# Design review: a nanobody against a bacterial phage ABA sandwich domain-containing protein

Target sequence: MDWTPISETAIWEKILLAESRMNAEQSRLWEWIKILPSKWQQTPWGDEGGGFWVVGLIGDFVLWFNDVEDGFNISHYKIHGHIEEYWCNQDELEWAIQSILNAIQMGYAANKCGPPIAGEYAADT

Starting nanobody (VHH, 115 residues): QLQLVESGGGLVQAGGSMRLSCAASRNLWLDYSGWHRQAPGKQRELVAKIMAWMSNWADSVKGRFTISRDNTKNTVYLQMNSLKVEDTAVYYCAARVEWHFRYYWGQGTQVTVSS

Folding the sequences together gives this model.
């Protein structure tokens, strides 16, 4: 089925609407990772429409809109301008942002080495 | 590998209530969970979704259906009230875990609403 890529105006409308729904925690993360929307290539599913709109960048990951499936997704990239993984999530932007927050929370719960607590290491054998 | 098992479907009169359950093989608190439905001859559609503190509903069920979760039982619920004949469908539990790129689906449970 052929698709018509969404316009830059349309991606901005989705962003603005999602921002109005974000809570403070989501907004803080979004503010730090958002970029001006830019079309990145993704082969083969993005080729017909000139790529997909990327709206966020964090480390080796991009936050992008799949306008074939109507949803925001998170994918790895290696080369700037090329999305490595094609995903079909149909989530609004703030749901994708919450997924990133949840991933951080899972990593925060991993084993940690804290500062010494008075008397504690004497009992720790 | 995540496994999802739906239960609670069946026959109900219009105006009635029904509660669907989706038992997961592992904890899904921070993961996406949702209920989708497919009526005969129609595409599968989202009914309600939940992830952490967030939830949302399809417009067609807003005010009538509630999604909830019991993390101690790894179970997601769909409470369906004020059922209408057009709610008749096979209801599927869906989940995505971690950064997984596809849905895991249950086998579905039939809900039939008679007038």

The site centres on the target helix carrying Trp95, Gln98, Ser99 and Ala103. Beside it lie the strand residue Ile74 and a loop presenting Trp87, Asn89, Asp91 and Glu92. Numbering is sequential along each chain and follows no antibody scheme. All structures and binding effects here are computed, not measured.

## Trial 1: p.Leu28Val and p.Met54Gly

According to the structural model, p.Leu28Val with p.Met54Gly greatly decreases binding. Leu28 in CDR1 has no lasting contact, whereas Met54 in CDR2 rests against target Glu94, Trp95 and Gln98. The variant cannot be placed reliably. Losing methionine's cover over the helix is the likelier cause, though neither mutation is isolated.

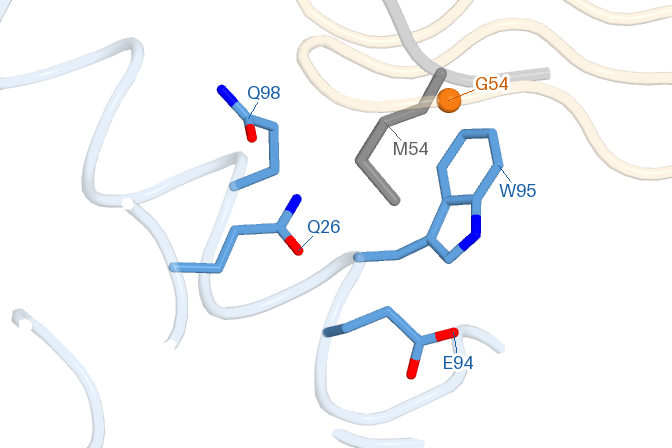
p.Met54Gly overlaid on the parent pose near target Glu94, Trp95 and Gln98, with the old side chain gray, the new residue orange and the target blue. Each close-up shows one of several predicted models, with close polar atoms joined by dashes; the text goes by what most predictions agree on, which may be fewer bonds.

## Trial 2: p.Ile50Phe

My read on p.Ile50Phe is a probable loss in predicted affinity. Ile50 in CDR2 only grazes target Trp95, yet phenylalanine leaves no dependable pose. So marginal a contact does not explain the loss; the larger ring may disturb neighbouring binder residues.

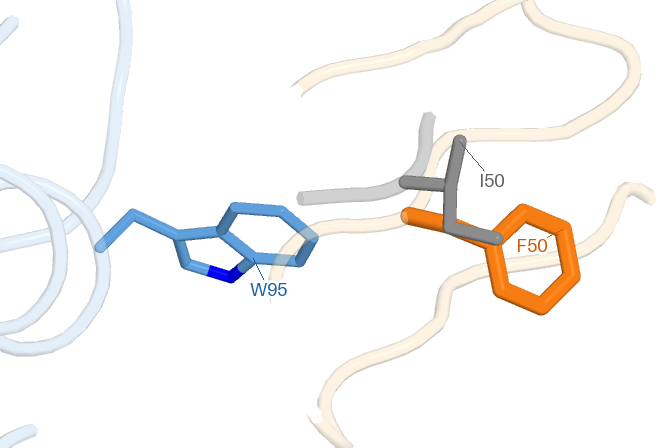
p.Ile50Phe beside target Trp95.

## Trial 3: p.Trp99Gly

The modelled interface after p.Trp99Gly is plausibly less stable. Trp99 in CDR3 covers target Ile74, Ile100 and Ala103, a nonpolar patch well suited to an indole ring. Glycine presumably leaves it bare, and the docking becomes uncertain.

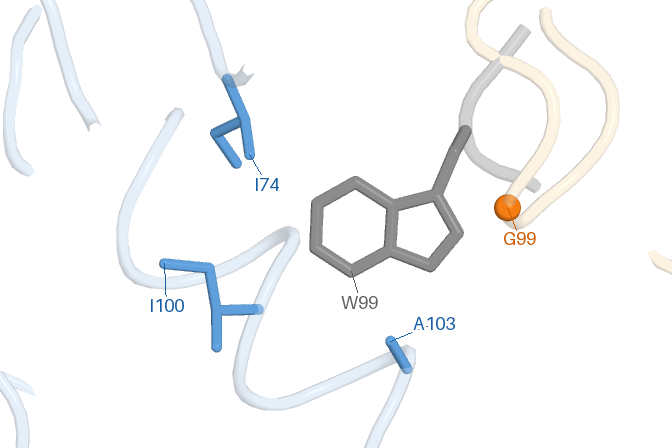
p.Trp99Gly overlaid on the parent pose near target Ile74, Ile100 and Ala103.

## Trial 4: p.Ala52Asp and p.Asn56Thr

What p.Ala52Asp with p.Asn56Thr does to predicted binding is reduce it sharply. In CDR2, Ala52 brushes target Asn102, and Asn56 brushes target Glu92 and Trp95. No convincing complex remains. A carboxylate may be costly to bury beside the helix, but these faint contacts cannot assign the cause.

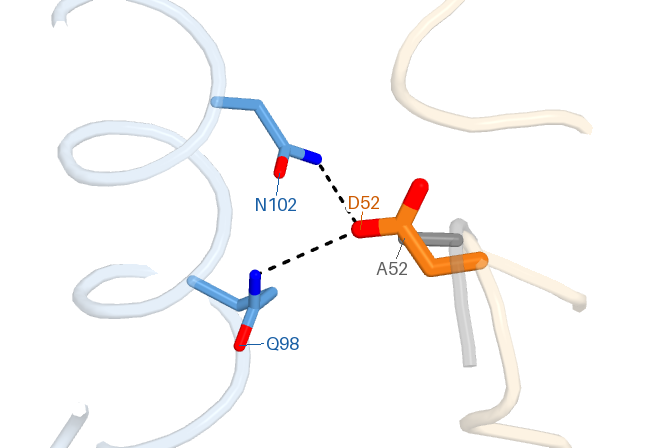
p.Ala52Asp beside target Gln98 and Asn102.

## Trial 5: p.Lys49Gly

The model predicts that p.Lys49Gly greatly decreases binding. Lys49 in CDR2 forms salt bridges with target Asp91 and Glu92 while lying against Trp95. Glycine offers neither the charge nor the aliphatic stem, which probably explains why no reliable pose emerges. The starting design is still the parent sequence.

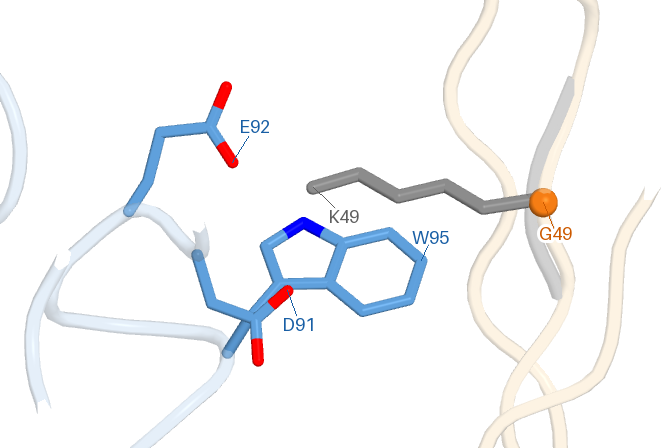
p.Lys49Gly overlaid on the parent pose near target Asp91, Glu92 and Trp95.

## Trial 6: p.Arg96Met and p.Arg102His

I read p.Arg96Met with p.Arg102His as a probable gain in predicted affinity. In CDR3, Arg96 hydrogen-bonds to target Asn89 and pairs with Asp91, while Met96 merely skims target Asn89 and Ser99. His102 settles against target Trp87, where Arg102 had no steady partner.

The binder shifts: its Phe101 leaves target Trp87 for Ser99 and a backbone hydrogen bond to Asn89, and its Leu30 stops packing against target Asn102 and Met106. The reseated CDR3 seems to outweigh the lost salt bridge. Both mutations enter the parent sequence, with the credit unresolved.

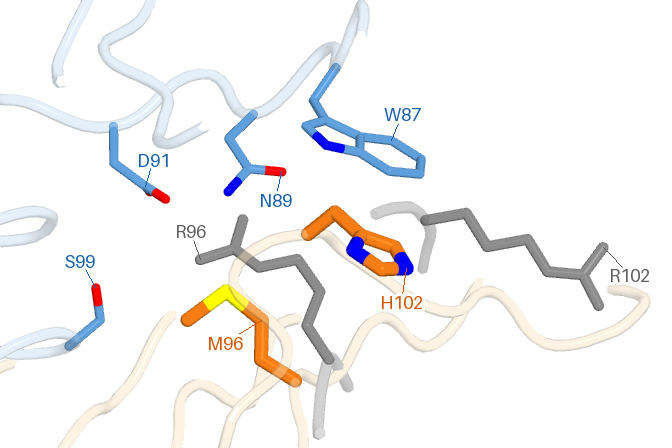
p.Arg96Met and p.Arg102His among target Trp87, Asn89, Asp91 and Ser99.

## Trial 7: p.Trp99Asn and p.His102Leu

After p.Trp99Asn and p.His102Leu, the computed interface is plausibly much less stable. In the parent sequence, Trp99 meets target Ala103 and Gly107, and His102 meets target Trp87. The variant has no trustworthy pose, perhaps because two flat packing surfaces disappear together.

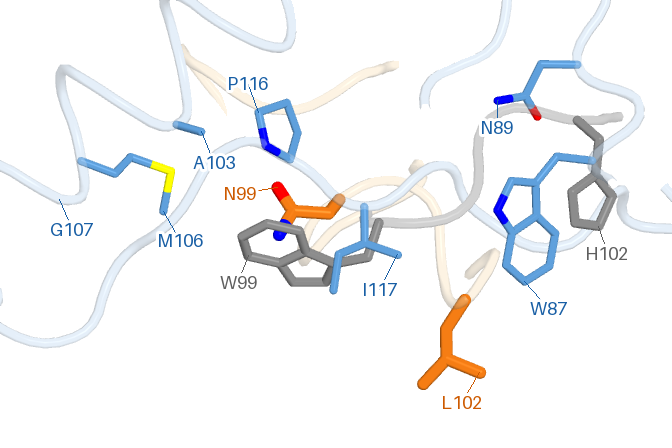
p.Trp99Asn and p.His102Leu with target Trp87, Ala103, Met106 and Gly107.

## Trial 8: p.Met96Val and p.Phe101Arg

Relative to the parent sequence, p.Met96Val with p.Phe101Arg is expected to reduce binding severely. Binder Met96 makes little contact, but Phe101 nestles among target Ile74, Ser99, Ile100 and Ala103. The docking becomes unreliable. Arginine's charge probably suits this largely nonpolar pocket poorly, although valine may contribute.

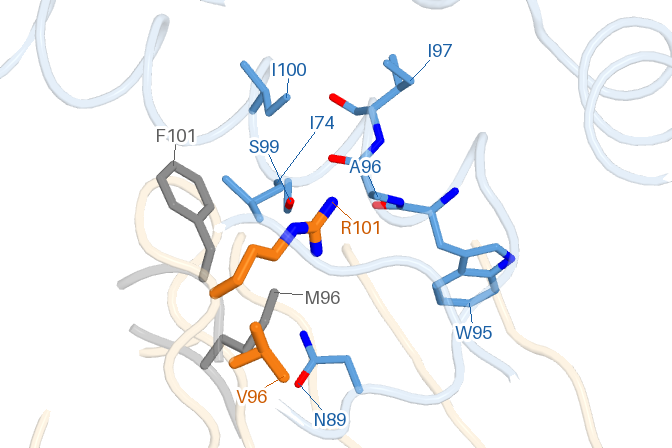
p.Phe101Arg and p.Met96Val overlaid on the parent pose near target Ile74, Asn89, Ser99 and Ile100.

## Trial 9: p.Met54Gly and p.Trp99Gly

According to the model, p.Met54Gly with p.Trp99Gly strongly decreases binding. The pair removes CDR2 packing against target Glu94, Trp95 and Gln98, and CDR3 packing against target Ala103 and Gly107. No clear pose survives, plausibly because both ends of the helix lose cover.

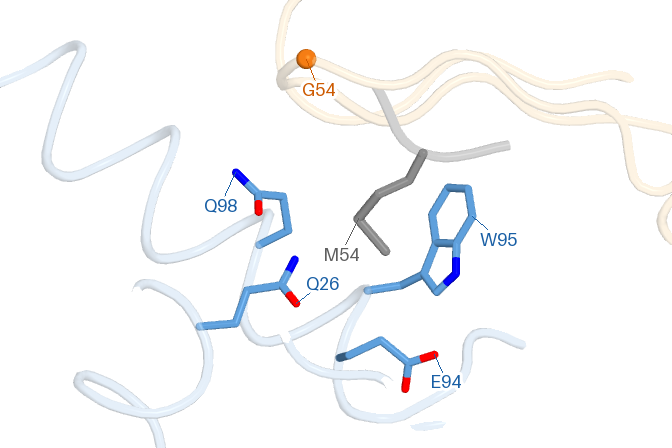
p.Met54Gly overlaid on the parent pose near target Gln26, Glu94, Trp95 and Gln98.

## Trial 10: p.Trp99Gly and p.Phe101Pro

My read on p.Trp99Gly with p.Phe101Pro is probably a large loss in computed affinity. Both rings around target Ala103 vanish, and the binder's placement is unresolved. Proline also restricts the backbone and lacks an amide hydrogen, which could disrupt the main-chain bond to target Asn89.

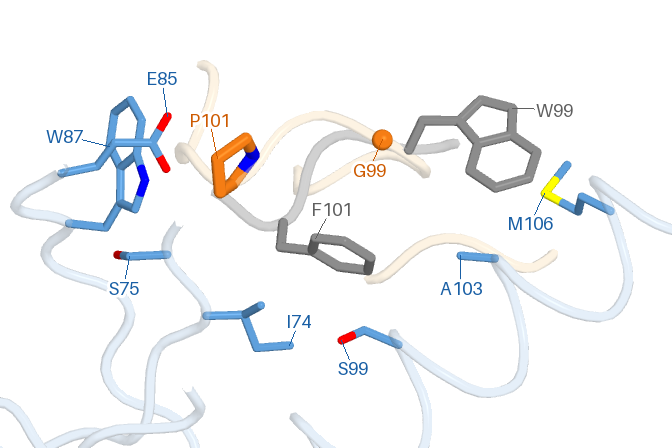
p.Phe101Pro and p.Trp99Gly overlaid on the parent pose near target Ile74, Trp87, Ser99 and Ala103.

## Trial 11: p.Trp99Gly and p.Tyr103Arg

With p.Trp99Gly and p.Tyr103Arg, the predicted interface is plausibly less stable. Tyr103 in CDR3 lies along the target loop, hydrogen-bonding to Asn89, Asp91 and the Gln90 backbone. In a shifted pose, binder Arg103 just reaches target Gln90, and binder Gly99 holds nothing steadily. Either loss could account for the decline.

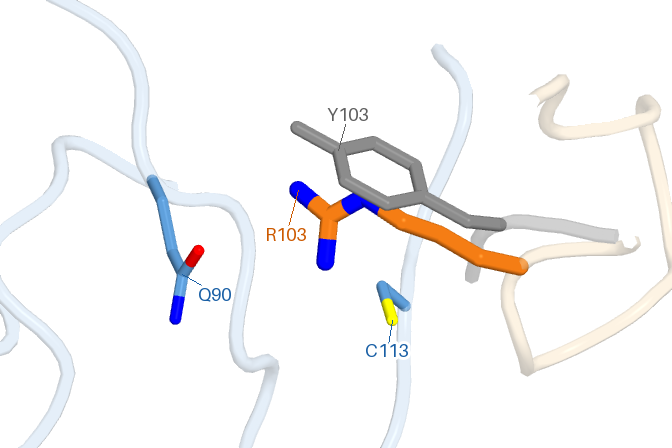
p.Tyr103Arg near target Gln90 and Cys113, with the parent overlaid on the new pose.

## Trial 12: p.Tyr32Thr and p.Tyr103Phe

What p.Tyr32Thr with p.Tyr103Phe does to modelled binding is reduce it greatly. Tyr32 in CDR1 leans on target Asp91 and Trp95, which threonine may be too short to reach. Binder Phe103 keeps a ring but lacks the hydroxyl that likely bonds to the target loop. No credible pose results, and the two effects cannot be separated.

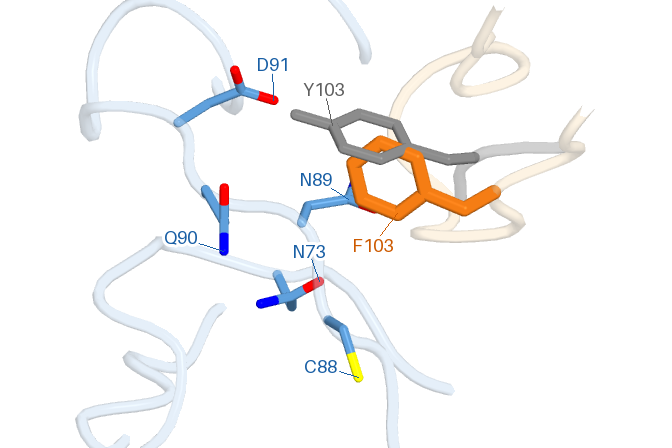
p.Tyr103Phe overlaid on the parent pose near target Asn89, Gln90 and Asp91.

## Trial 13: p.Ile50Val and p.Glu98Pro

The structural model predicts that p.Ile50Val with p.Glu98Pro increases binding. Binder Val50 grazes target Trp95 just as isoleucine does. In CDR3, Glu98 contacts target Met106, while Pro98 reaches target Ala103 too; its uncharged ring plausibly suits that nonpolar surface better.

As the pose adjusts, binder Ala52 meets target Gln98, and binder Trp99 trades target Gly107 for Phe61 and a hydrogen bond to the Ala103 backbone. Neither mutation is tested alone, and both join the parent sequence.

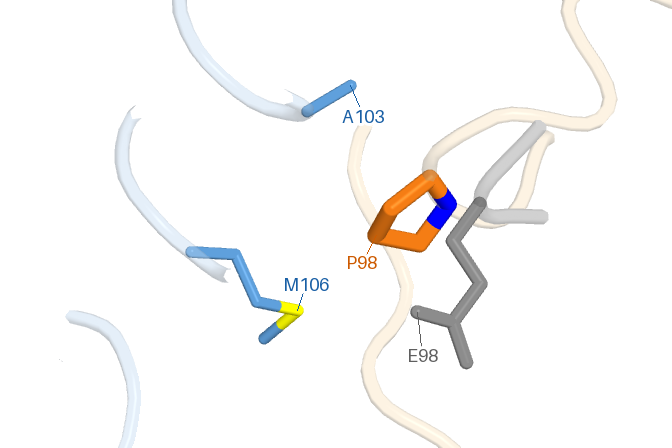
p.Glu98Pro near target Ala103 and Met106, with the parent overlaid on the new pose.

## Trial 14: p.Leu30Gly

I read p.Leu30Gly as a probable gain in modelled affinity. Leu30 in CDR1 has no persistent contact by now, and Gly30 only skims target Asn102. The binder moves, its Tyr103 regaining a hydrogen bond to the target Gln90 backbone and its Trp99 leaving target Ile104. Local contacts do not explain the gain, though a more flexible CDR1 might. The mutation is carried forward.

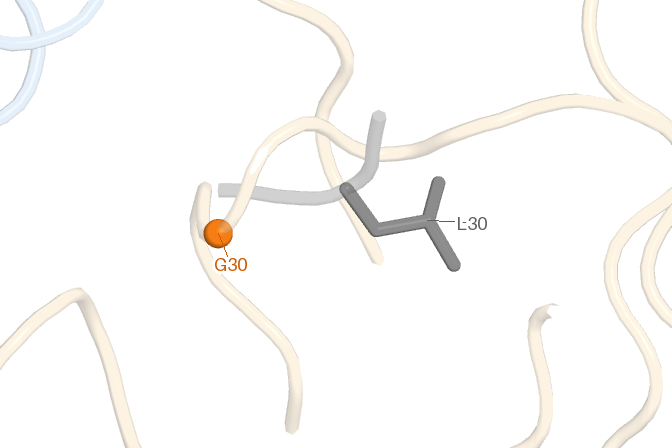
p.Leu30Gly with the parent overlaid on the new pose and no target residue near enough to draw.

## Trial 15: p.Phe101Ser

The modelled interface after p.Phe101Ser is plausibly far less stable. Binder Phe101 fills the space between target Phe61, Ile74, Ser99, Ile100 and Ala103. Serine keeps the backbone bond to target Asn89 and adds one to the Ile74 backbone, but packs only against Ile74.

In the altered pose, binder Asp31 loses its hydrogen bond to target Asn102, and binder Trp99 loses target Phe61 and its bond to Ala103. A new polar contact apparently cannot replace the ring's bulk.

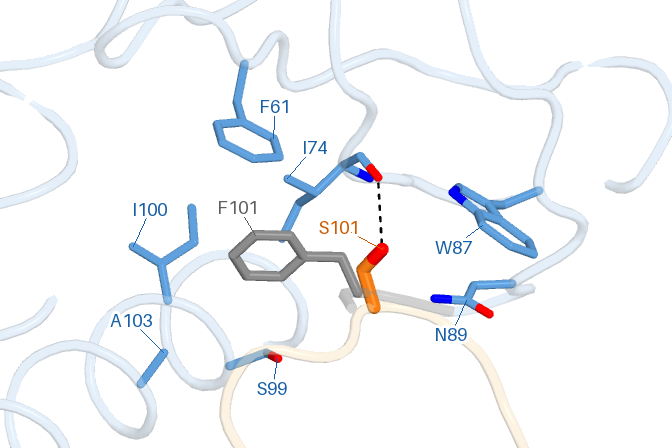
p.Phe101Ser among target Phe61, Ile74, Asn89, Ser99, Ile100 and Ala103.

## Trial 16: p.Tyr103Val

Relative to the parent sequence, p.Tyr103Val is predicted to reduce binding sharply. Binder Tyr103 combines packing and hydrogen bonds along target Asn89, Gln90 and Asp91, and valine yields no secure pose. A short, branched side chain probably cannot span that loop or satisfy its polar groups.

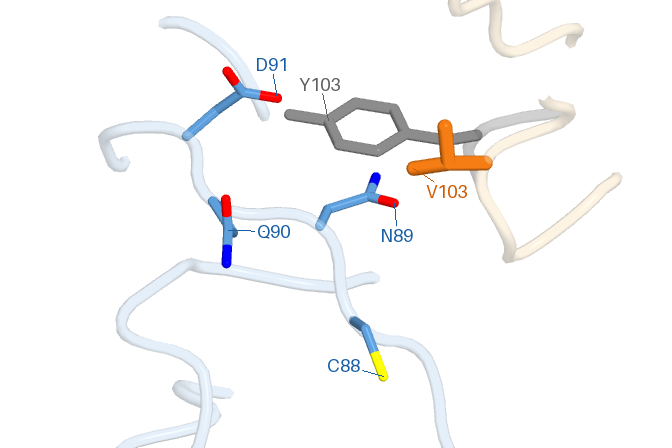
p.Tyr103Val overlaid on the parent pose near target Asn89, Gln90 and Asp91.

## Trial 17: p.Ser55Arg

According to the model, p.Ser55Arg leaves binding essentially unaffected. Either residue at this CDR2 position only brushes target Trp95, so the added length and charge seem to find no partner. The parent sequence keeps serine.

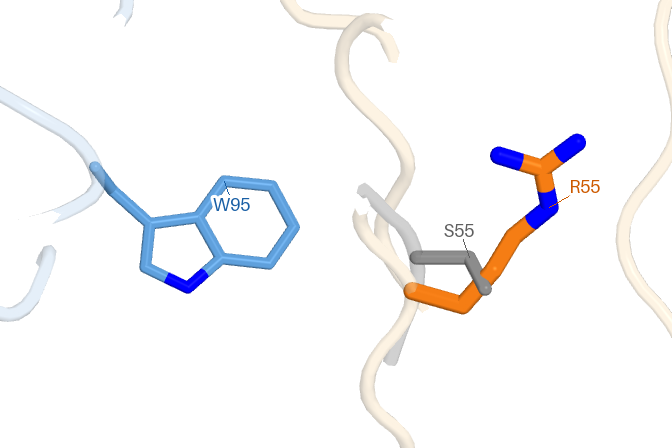
p.Ser55Arg beside target Trp95.

## The resulting design and what the target favors

The best design comes from trial 14 and is predicted to bind far better than the start. It carries p.Leu30Gly, p.Ile50Val, p.Arg96Met, p.Glu98Pro and p.Arg102His, and its interface is modelled with confidence.

Final sequence: QLQLVESGGGLVQAGGSMRLSCAASRNLWGDYSGWHRQAPGKQRELVAKVMAWMSNWADSVKGRFTISRDNTKNTVYLQMNSLKVEDTAVYYCAAMVPWHFHYYWGQGTQVTVSS

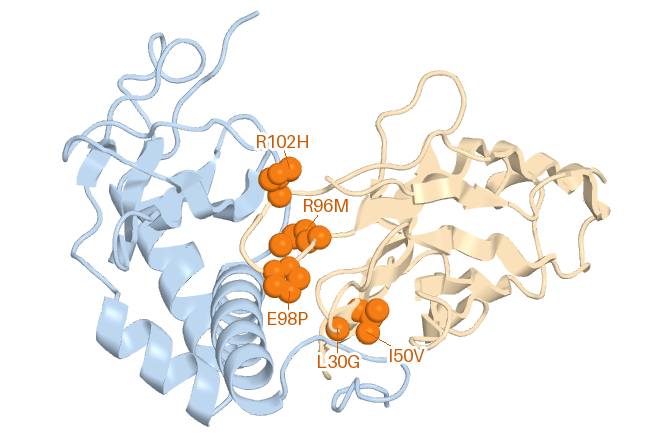
The final complex, with the target pale blue, the binder pale orange and side chains that differ from the start as orange spheres.

The predictions favor large aromatic side chains on the target's nonpolar patch around Phe61, Ile74, Ile100 and Ala103, supplied by binder Phe101 and Trp99. At the target's acidic loop, they favor binder Lys49 for positive charge and binder Tyr103 for a ring that also hydrogen-bonds. Single mutations support all four positions, as well as glycine at binder position 30.

Paired mutations give more tentative support to binder Met54 and Tyr32 around target Trp95, and to the binder combinations Met96 with His102 and Val50 with Pro98. The predictions disfavor phenylalanine at binder position 50 and the pairing of Asp52 with Thr56. Above all, they argue against shrinking the binder's Lys49, Trp99, Phe101 or Tyr103, or putting a polar side chain in the pocket that Phe101 fills.